Side-chain requirements of a minibinder against a TIGR02646 family protein

The binder covers a long, largely nonpolar surface on its target, a TIGR02646 family protein from Fusibacter sp. 3D3. An alanine-rich helix runs through the middle, with basic residues to one side. A glycine-rich loop and a phenylalanine lie at one end, and leucines and glutamates at the other.

Target sequence: MKYIMKNTEPVELIEYKKTPGVCFGNMHKEVKDAVKIALIEEQGYLCCYCGKRIEITDHLKIEHILPQGKFDYAQLLYSNMLLSCDGGEKAREGGNRQFPVHCDSKKKENILAFSPTNSCCDNCFIYSEDGSIDAFPGKNLGVKEIIDTLGLDNPVLRSLRKAAIDAYNCLELTSEEWESELQQLNTKNSDGKYSSFCNVVEYYVKNYKMRAEF

Starting minibinder, 94 residues: GDAADAIDNAILRSLSAEYDEVDAERNELKAYIDENFGAKPPDGPFAEGASGEEIFLRLLLRHLYYQLPMIDNKMEQAEIRMELRREFRERRRQ

Backbone model:
């Protein structure tokens, strides 16, 4: 789970909120699409939870950090909005009802111990070479519950994180070349995008490629 | 250099071929399902008095439909490997 710094609220949402009685549930498609564009650019085209590369589709979920059903006053707060992948929704519509549920689709009305808008996200998770995710040792408070609530350690997401690691595992680079790659992984490209699972690759590089003294 | 570019091109061709192989598998399976069973999986209980052949065909079709999302996951894995190697190469060229 990668830290997300919130940008300024999009003008389309500001204008939408000027009409009395509006809610998230009756938001026009045009306003929702503008919010999705603002969120995806802010997040560097990554799912706010699993960190896979996403593109604007009707399957993307506007995620509420504080759920609408419990926190009606926060439903239109931009600071309470993130963008999530479909959490396997499309795959389950194809007939495999056993395909894992994850991210927004699994979170539902649950509240996380912390959100991706908390900077501690960069230091709370560990990744293994098989693509598994776990709590960083000594930072287990609520992190395992986040992983379980979001379904982040499922076989499908493991296979995708492993694929990202596998793209790097055969590389033989110098320390300076690895440091350059780490900086670029933390930087949006010319299209405003991060690499898919860039936080997982960053962890792998730091701990498995550059950890000569450990 | 030209030698490093040649190695990277060979790796990218191999990853692209892996993607194309999985894509062909998916398309063959989807075409077989569409031709023989229609667009939707056969869910629900078997009809009373259903033949053993009808029961077998419905179980086979459910199994085939369950493979489509798993093949799509294999495609996404191949796509991630290919994209990250391409992006790594592009960063190195700058």
């Amino acid at each position: 789970m990668k830290y997300i710094m919130k940008n300024t609220e999009p003008v389309e949402l500001i204008e939408y909120k000027k009409t009395p009685g509006v809610c998230f549930g009756n938001m026009h498609k045009e306003v929702k699409d503008a919010v999705k564009i603002a969120l995806i650019e802010e997040q560097g085209y990554l799912c706010c939870y699993c960190g896979k590369r996403i593109e604007i589709t009707d399957h993307l979920k506007i995620e509420h950090i504080l759920p609408q059903g419990k926190f009606d006053y926060a439903q239109l707060l931009y600071s309470n909005m993130l963008l999530s992948c479909d959490g396997g929704e499309k795959a389950r519509e194809g007939g495999n009802r056993q395909f894992p549920v994850h991210c927004d689709s699994k979170k539902k009305e649950n509240i996380l111990a912390f959100s991706p808008t908390n900077s501690c996200c960069d230091n709370c998770f560990i990744y293994s070479e098989d693509g598994s995710i776990d709590a960083f040792p000594g930072k287990n408070l609520g992190v395992k519950e986040i992983i379980d609530t979001l379904g982040l350690d499922n076989p499908v997401l493991r296979s995708l994180r492993k694929a990202a690691i596998d793209a790097y595992n055969c590389l033989e680079l110098t320390s300076e070349e690895w440091e350059s790659e780490l900086q670029q992984l933390n930087t949006k490209n010319s299209d405003g995008k991060y690499s898919s699972f860039c936080n997982v690759v960053e962890y792998y590089v730091k701990n498995y490629k550059m950890r000569a003294e450990f | 250099g030209d030698a490093a570019d040649a190695i990277d091109n060979a790796i990218l061709r191999s990853l692209s071929a892996e993607y194309d192989e999985v894509d062909a598998e998916r398309n063959e399976l989807k075409a077989y399902i569409d031709e023989n069973f229609g667009a939707k999986p056969p869910d629900g209980p078997f009809a009373e008095g259903a033949s053993g052949e009808e029961i077998f065909l419905r179980l086979l079709l459910r199994h085939l439909y369950y493979q489509l999302p798993m093949i799509d996951n294999k495609m996404e894995q191949a796509e991630i490997r290919m994209e990250l190697r391409r992006e790594f190469r592009e960063r190195r060229r700058q």

The binder lays its second helix along this surface. Its Tyr66, Pro69 and Met70 meet the target loop around Asn96 and Phe99, its Ile80 and Leu84 cover the central alanines, and its Phe88 and Arg91 reach the far end. All structures and binding outcomes described here are computed predictions, and none is an experimental measurement. Each design is made from the running best, initially the starting sequence, and compared with it.

(1) The first design is Tyr66Trp + Met70Ile + Gln77Leu + Arg91Asn. On the target, Tyr66 touches Gly95 and Asn96, Met70 touches Phe99, Gln77 hydrogen-bonds to Ser159, and Arg91 bonds to Tyr168, Ser195 and Glu181. The result is expected to be a much weaker binder and is set aside. It cannot be placed reliably on the target. Losing the arginine's polar network may contribute, but the mutations cannot be judged separately.

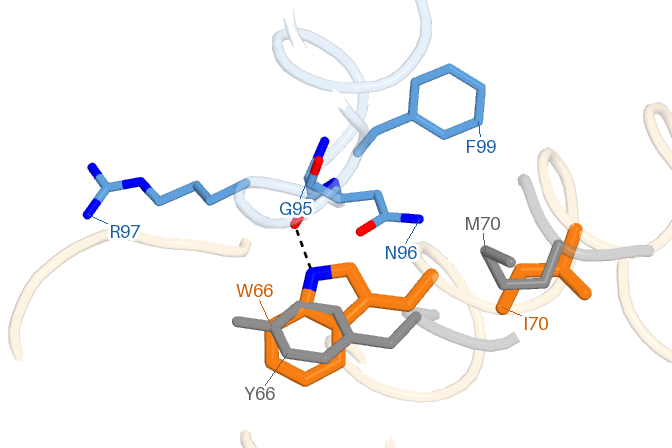
Tyr66Trp + Met70Ile near target Gly95, Asn96 and Phe99, with old side chains gray, new ones orange and target residues blue. In every panel, a dashed line is a polar contact in that particular model; a bond that most other predictions lack is treated as absent in the text.

(2) In Glu21Ala + Val22Ile + Gly44Ala + Met70Leu, only the methionine has a lasting target contact to begin with, against Phe99. The combination is predicted to be helpful and becomes the running best. Leu70 keeps that contact, while binder Tyr66 gains target Gly94 and loses its backbone hydrogen bond to Asn96. Leucine may suit the aromatic ring better, although the other mutations could matter by steadying the fold.

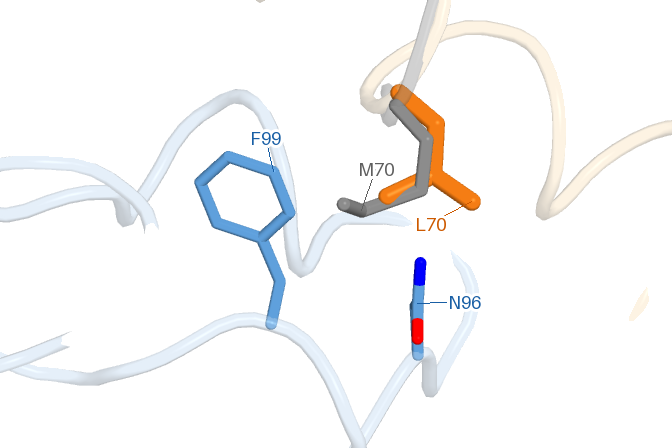
Met70Leu beside target Asn96 and Phe99.

(3) Leu70Phe + Ile80Pro + Glu87Asp + Arg91Ser alters residues that touch, respectively, target Phe99, the central patch around Leu160, Arg53 and Glu181. A far weaker binder is expected, and the running best stands. No dependable bound arrangement emerges. Proline, which interrupts helical hydrogen bonding, is one plausible cause, and shortening the salt-bridging side chains is another.

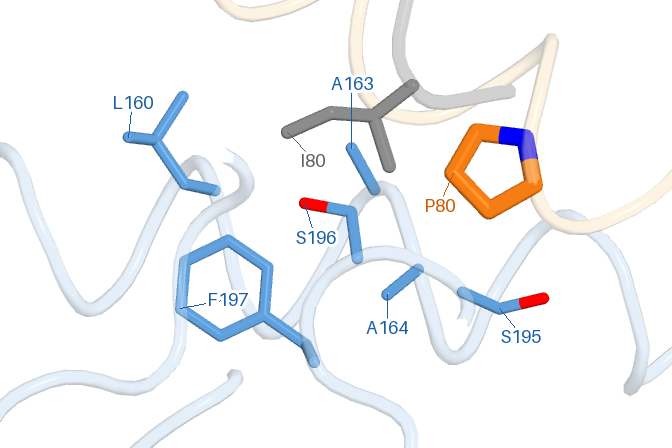
Ile80Pro, laid onto the earlier design's pose, near target Leu160, Ala163, Ala164 and Phe197.

(4) Arg85Glu reverses the charge of a residue that rests against target Ala167 and hydrogen-bonds to its backbone. The mutation is predicted to be harmless, but brings no gain and is not kept. Glutamate still touches Ala167 without the hydrogen bond, suggesting that neither that bond nor the positive charge is essential.

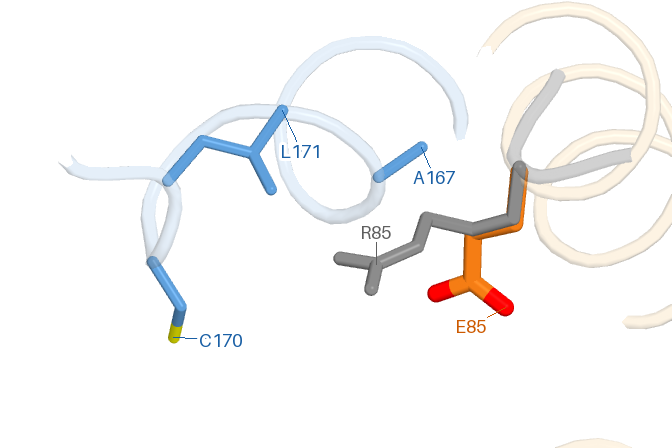
Arg85Glu with target Ala167, Cys170 and Leu171.

(5) Ile22Val restores the original residue at a first-helix position that makes no persistent target contact. Predicted binding is essentially unchanged, so Ile22 stays. Valine also lies clear of the target, and this position probably does not account for the gain in design 2.

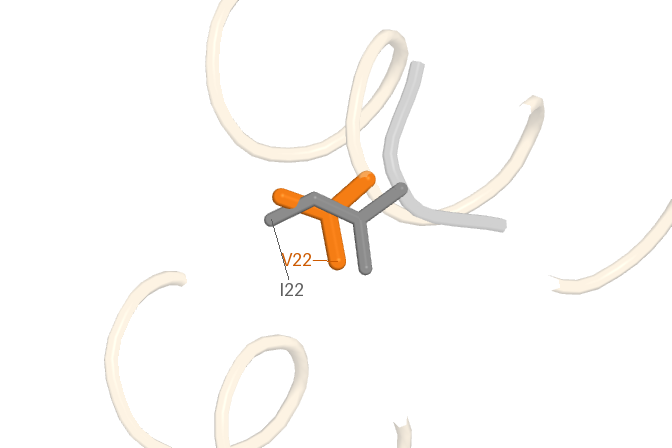
Ile22Val, with no target residue near enough to draw.

(6) Arg81Phe puts an aromatic ring where arginine leans on target Ala163. The design is expected to bind about as well as the running best and is not adopted. Phenylalanine touches target Asp166 and Ala167 instead, apparently exchanging one contact surface for another of similar value.

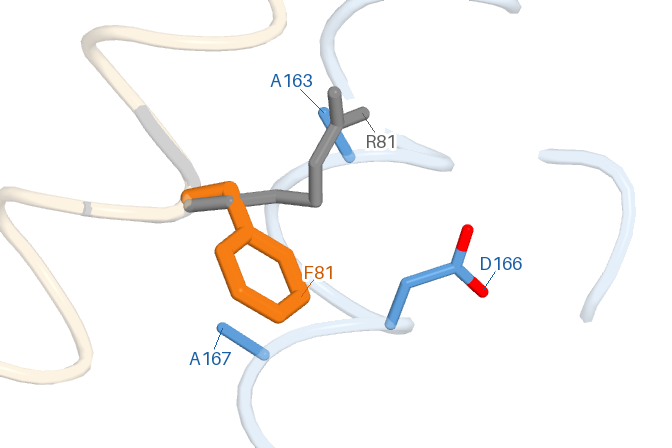
Arg81Phe alongside target Ala163, Asp166 and Ala167.

(7) Gln77Arg replaces a glutamine that hydrogen-bonds to target Ser159 and lies against Ala163. This mutation is predicted to be very harmful, and Gln77 remains. The binder shifts on the target, and the arginine finds no stable partner. A long, charged side chain probably cannot be accommodated so close to the target helix.

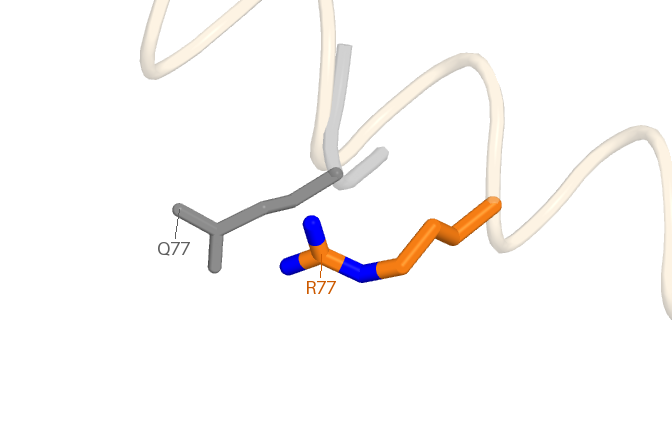
Gln77Arg, with the old binder laid onto the new pose and no target residue within drawing range.

(8) Glu76Trp changes a residue that forms a salt bridge with target Lys52 and touches Leu160. The design is expected to be a weaker binder and is dropped. Tryptophan retains Leu160 and reaches target Phe99, but cannot pair with the lysine. The added nonpolar contact seems not to repay the lost charge pair.

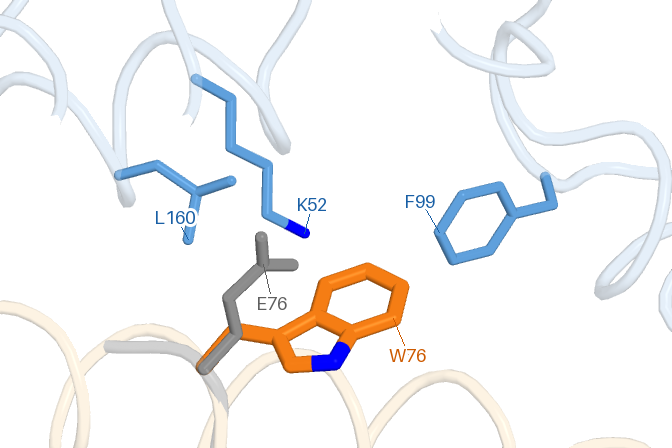
Glu76Trp among target Lys52, Phe99 and Leu160.

(9) Asn73His exchanges an asparagine that hydrogen-bonds to target Ser159. A stronger binder is expected, and this design becomes the running best. Histidine gives up the bond and settles against target Phe99, Val156 and Leu160. Its ring may cover this nonpolar junction of loop and helix better than a small, strongly polar amide does.

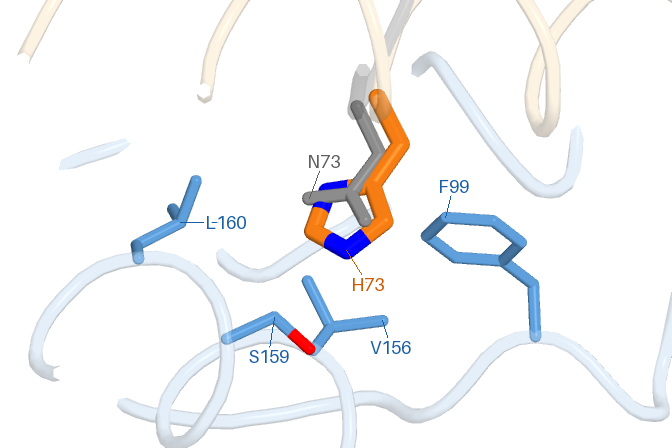
Asn73His with target Phe99, Val156, Ser159 and Leu160.

(10) Arg85Val shortens a side chain whose only partner in the running best is target Ala167. The change is predicted to be harmful and is discarded. Valine only grazes Ala167, and the salt bridge from binder Glu83 to target Arg53 disappears. Since glutamate is tolerated here, valine's short reach or its poorer fit to a helix is a likelier cause than lost charge.

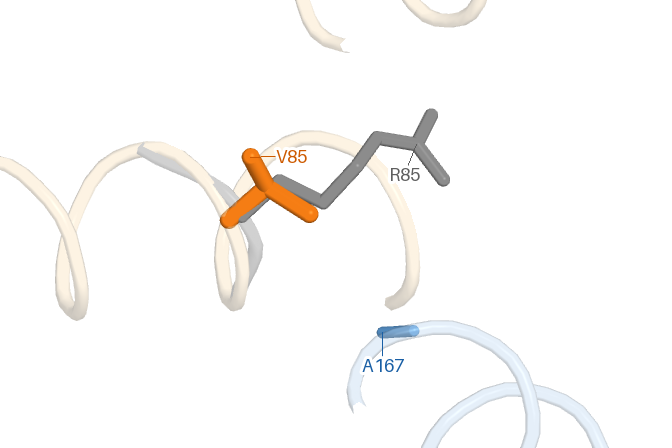
Arg85Val opposite target Ala167.

(11) The next design is Leu84Val + Arg85Tyr + Arg92Lys + Gln94Asn. Leu84 lies on target Ala164, Ala167 and Ser195, Arg85 touches target Ala167, Arg92 pairs with target Glu177, and Gln94 has no regular partner. The set is expected to give a weaker binder and is not retained. Val84 still meets both alanines and trades Ser195 for Tyr168, but Tyr85 and Lys92 merely brush the target, and the Glu177 salt bridge is gone. Looser contact at this end may be responsible, though no single mutation can be blamed.

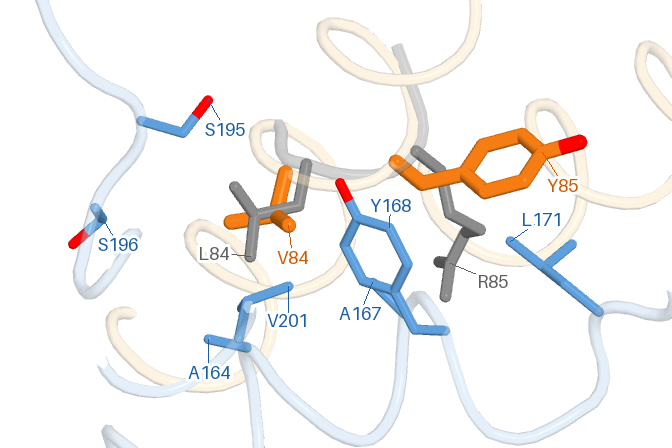
Leu84Val + Arg85Tyr near target Ala164, Ala167, Tyr168, Leu171 and Ser195.

(12) Pro69Ala replaces a proline within the second helix that touches target Ala91 and Phe99. It is predicted to be helpful and joins the running best. Alanine keeps both contacts, while binder Tyr66 gains target Gln98 and Phe99, and binder Arg62 reaches target Gly95. Restoring a backbone hydrogen-bond donor probably regularizes the helix and seats these neighbours against the loop.

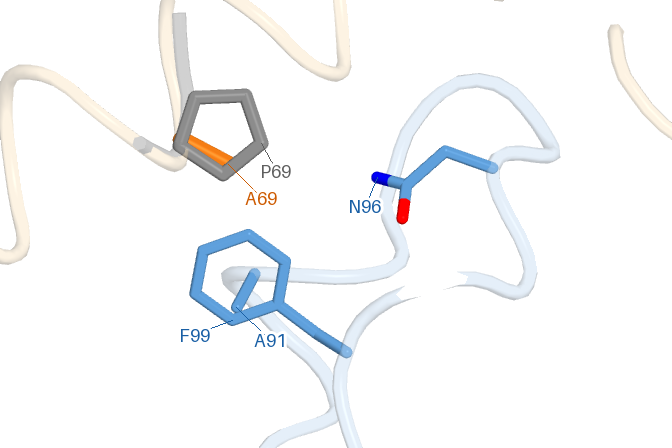
Pro69Ala beside target Ala91, Asn96 and Phe99.

(13) Phe88Lys substitutes for a ring that sits against target Leu171, Leu173 and Glu181. The expected result is a weaker binder, so Phe88 stays. Lysine touches target Tyr168 and Leu171, loses Leu173 and forms no salt bridge with Glu181. The leucines appear to prefer a broad hydrophobic face to a slender, charged chain.

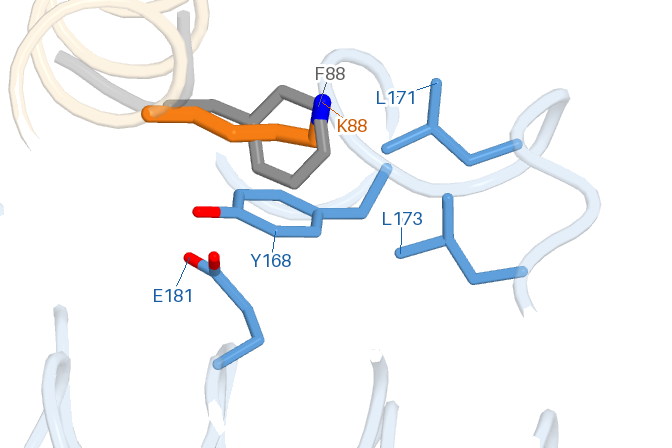
Phe88Lys with target Tyr168, Leu171, Leu173 and Glu181.

(14) Gln94Ser changes the binder's C-terminal residue, which has no sustained contact with the target. The mutation is predicted to be neutral and is not carried forward. Serine likewise stays unengaged, consistent with a terminus that contributes little.

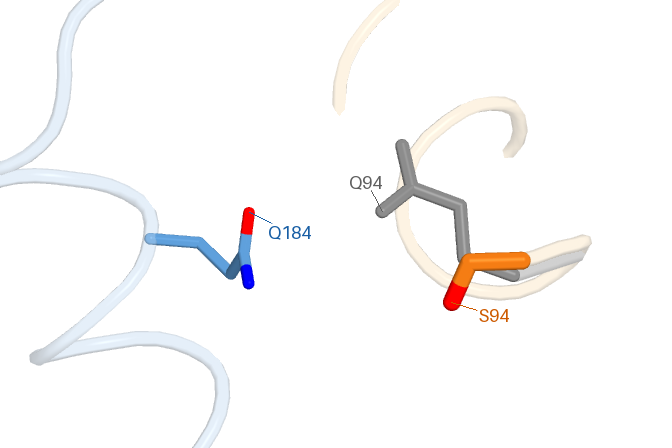
Gln94Ser in the vicinity of target Gln184.

(15) Ile80Pro, now on its own, replaces the residue nestled among target Leu160, Ala163, Ala164 and Phe197. The design is expected to be a much weaker binder and is rejected. Proline keeps only Ala164 and Phe197, and binder Gln77 also loses Ala163. Reduced hydrophobic burial and a strained helix probably both contribute, and could also explain much of design 3.

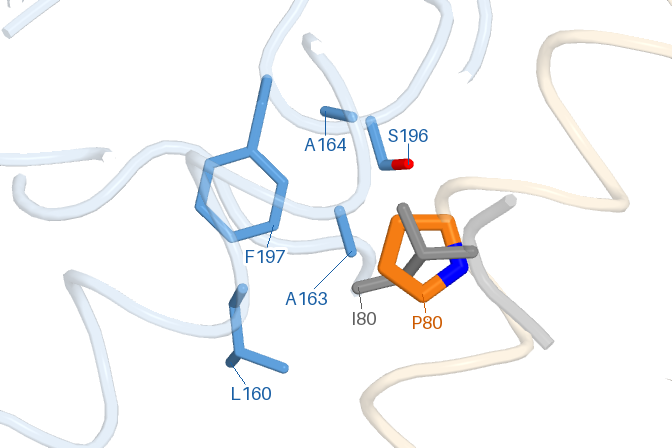
Ile80Pro among target Leu160, Ala163, Ala164 and Phe197.

(16) His73Thr puts a smaller residue in place of the ring against target Phe99, Val156 and Leu160. It is predicted to be harmless, without an advantage, and His73 is retained. Threonine lightly touches these residues and Ser159, while binder Gln77 regains its hydrogen bond to that serine. This bond may offset the looser fit, so a ring does not seem obligatory.

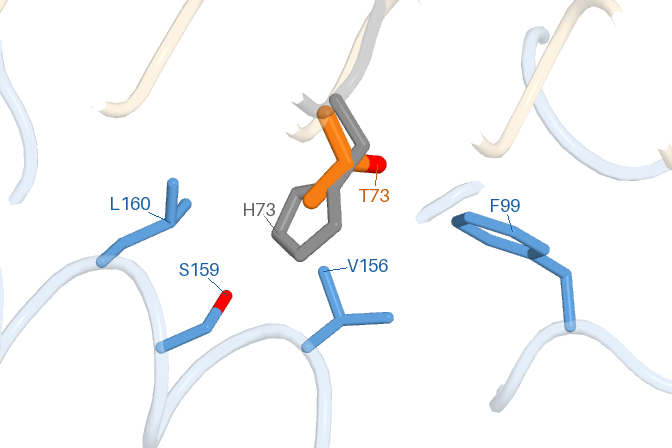
His73Thr facing target Phe99, Val156, Ser159 and Leu160.

(17) Glu87Leu replaces a carboxylate that pairs with target Arg53 and hydrogen-bonds to Ser195. The mutation is predicted to be harmful, leaving the running best in place. Leucine touches Ser195 but can make neither polar interaction, and binder Arg92 also loses its salt bridge to target Glu177. This basic flank appears to call for an acidic partner.

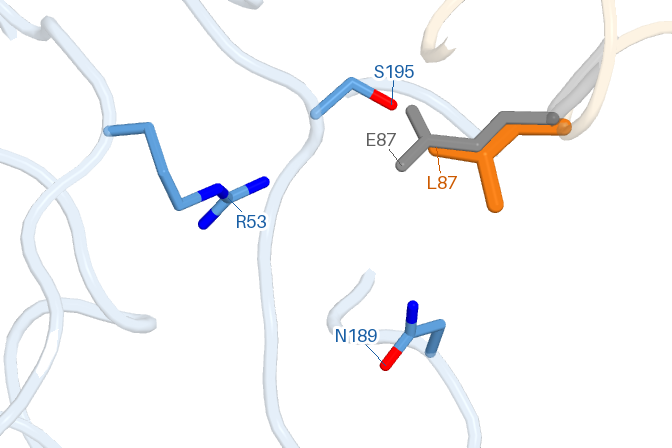
Glu87Leu near target Arg53, Asn189 and Ser195.

(18) Gln77Leu alters a glutamine that now rests on target Ser159 and Ala163 without a hydrogen bond. Expected binding is about the same, and glutamine is kept. Leucine holds both contacts and adds target Leu160. Set beside design 7, this suggests that moderate size and lack of charge matter more here than polarity. It also makes Gln77Leu a less likely cause of the result in design 1, although the surrounding sequence differs.

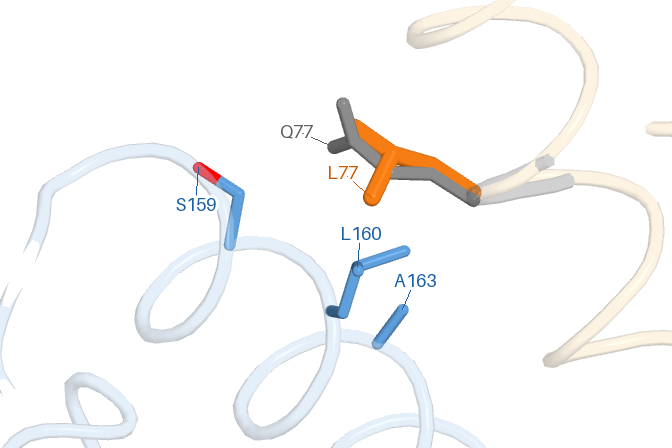
Gln77Leu against target Ser159, Leu160 and Ala163.

The overall best is design 12, which carries Glu21Ala + Val22Ile + Gly44Ala + Pro69Ala + Met70Leu + Asn73His. It is expected to be a much stronger binder than the starting sequence, and its interface is predicted with confidence.

Final sequence: GDAADAIDNAILRSLSAEYDAIDAERNELKAYIDENFGAKPPDAPFAEGASGEEIFLRLLLRHLYYQLALIDHKMEQAEIRMELRREFRERRRQ

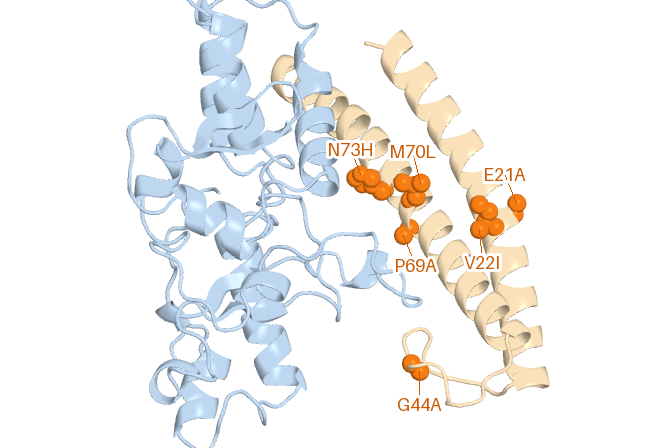
The whole final complex, with the target pale blue, the binder pale orange and side chains that differ from the start as orange spheres.

Against this target, the predictions favor a regular helix with hydrophobic anchors and complementary charges alongside. Binder Ile80 covers the central patch with Leu84, and Phe88 covers target Leu171 and Leu173. Acidic residues are preferred at binder positions 76 and 87, opposite target Lys52 and Arg53. Binder Arg91 and Arg92 pair with target Glu181 and Glu177, though they, like Leu84 and Leu70, are only changed in combination. Near target Phe99, the predictions favor alanine at binder position 69 and histidine at 73, where threonine also serves. Position 77 accepts glutamine or leucine, 81 accepts arginine or phenylalanine, and 85 takes a long side chain of either charge. The choices to avoid, by these predictions, are proline at 69 or 80, arginine at 77, valine at 85, lysine at 88, and nonpolar replacements for the glutamates at 76 and 87.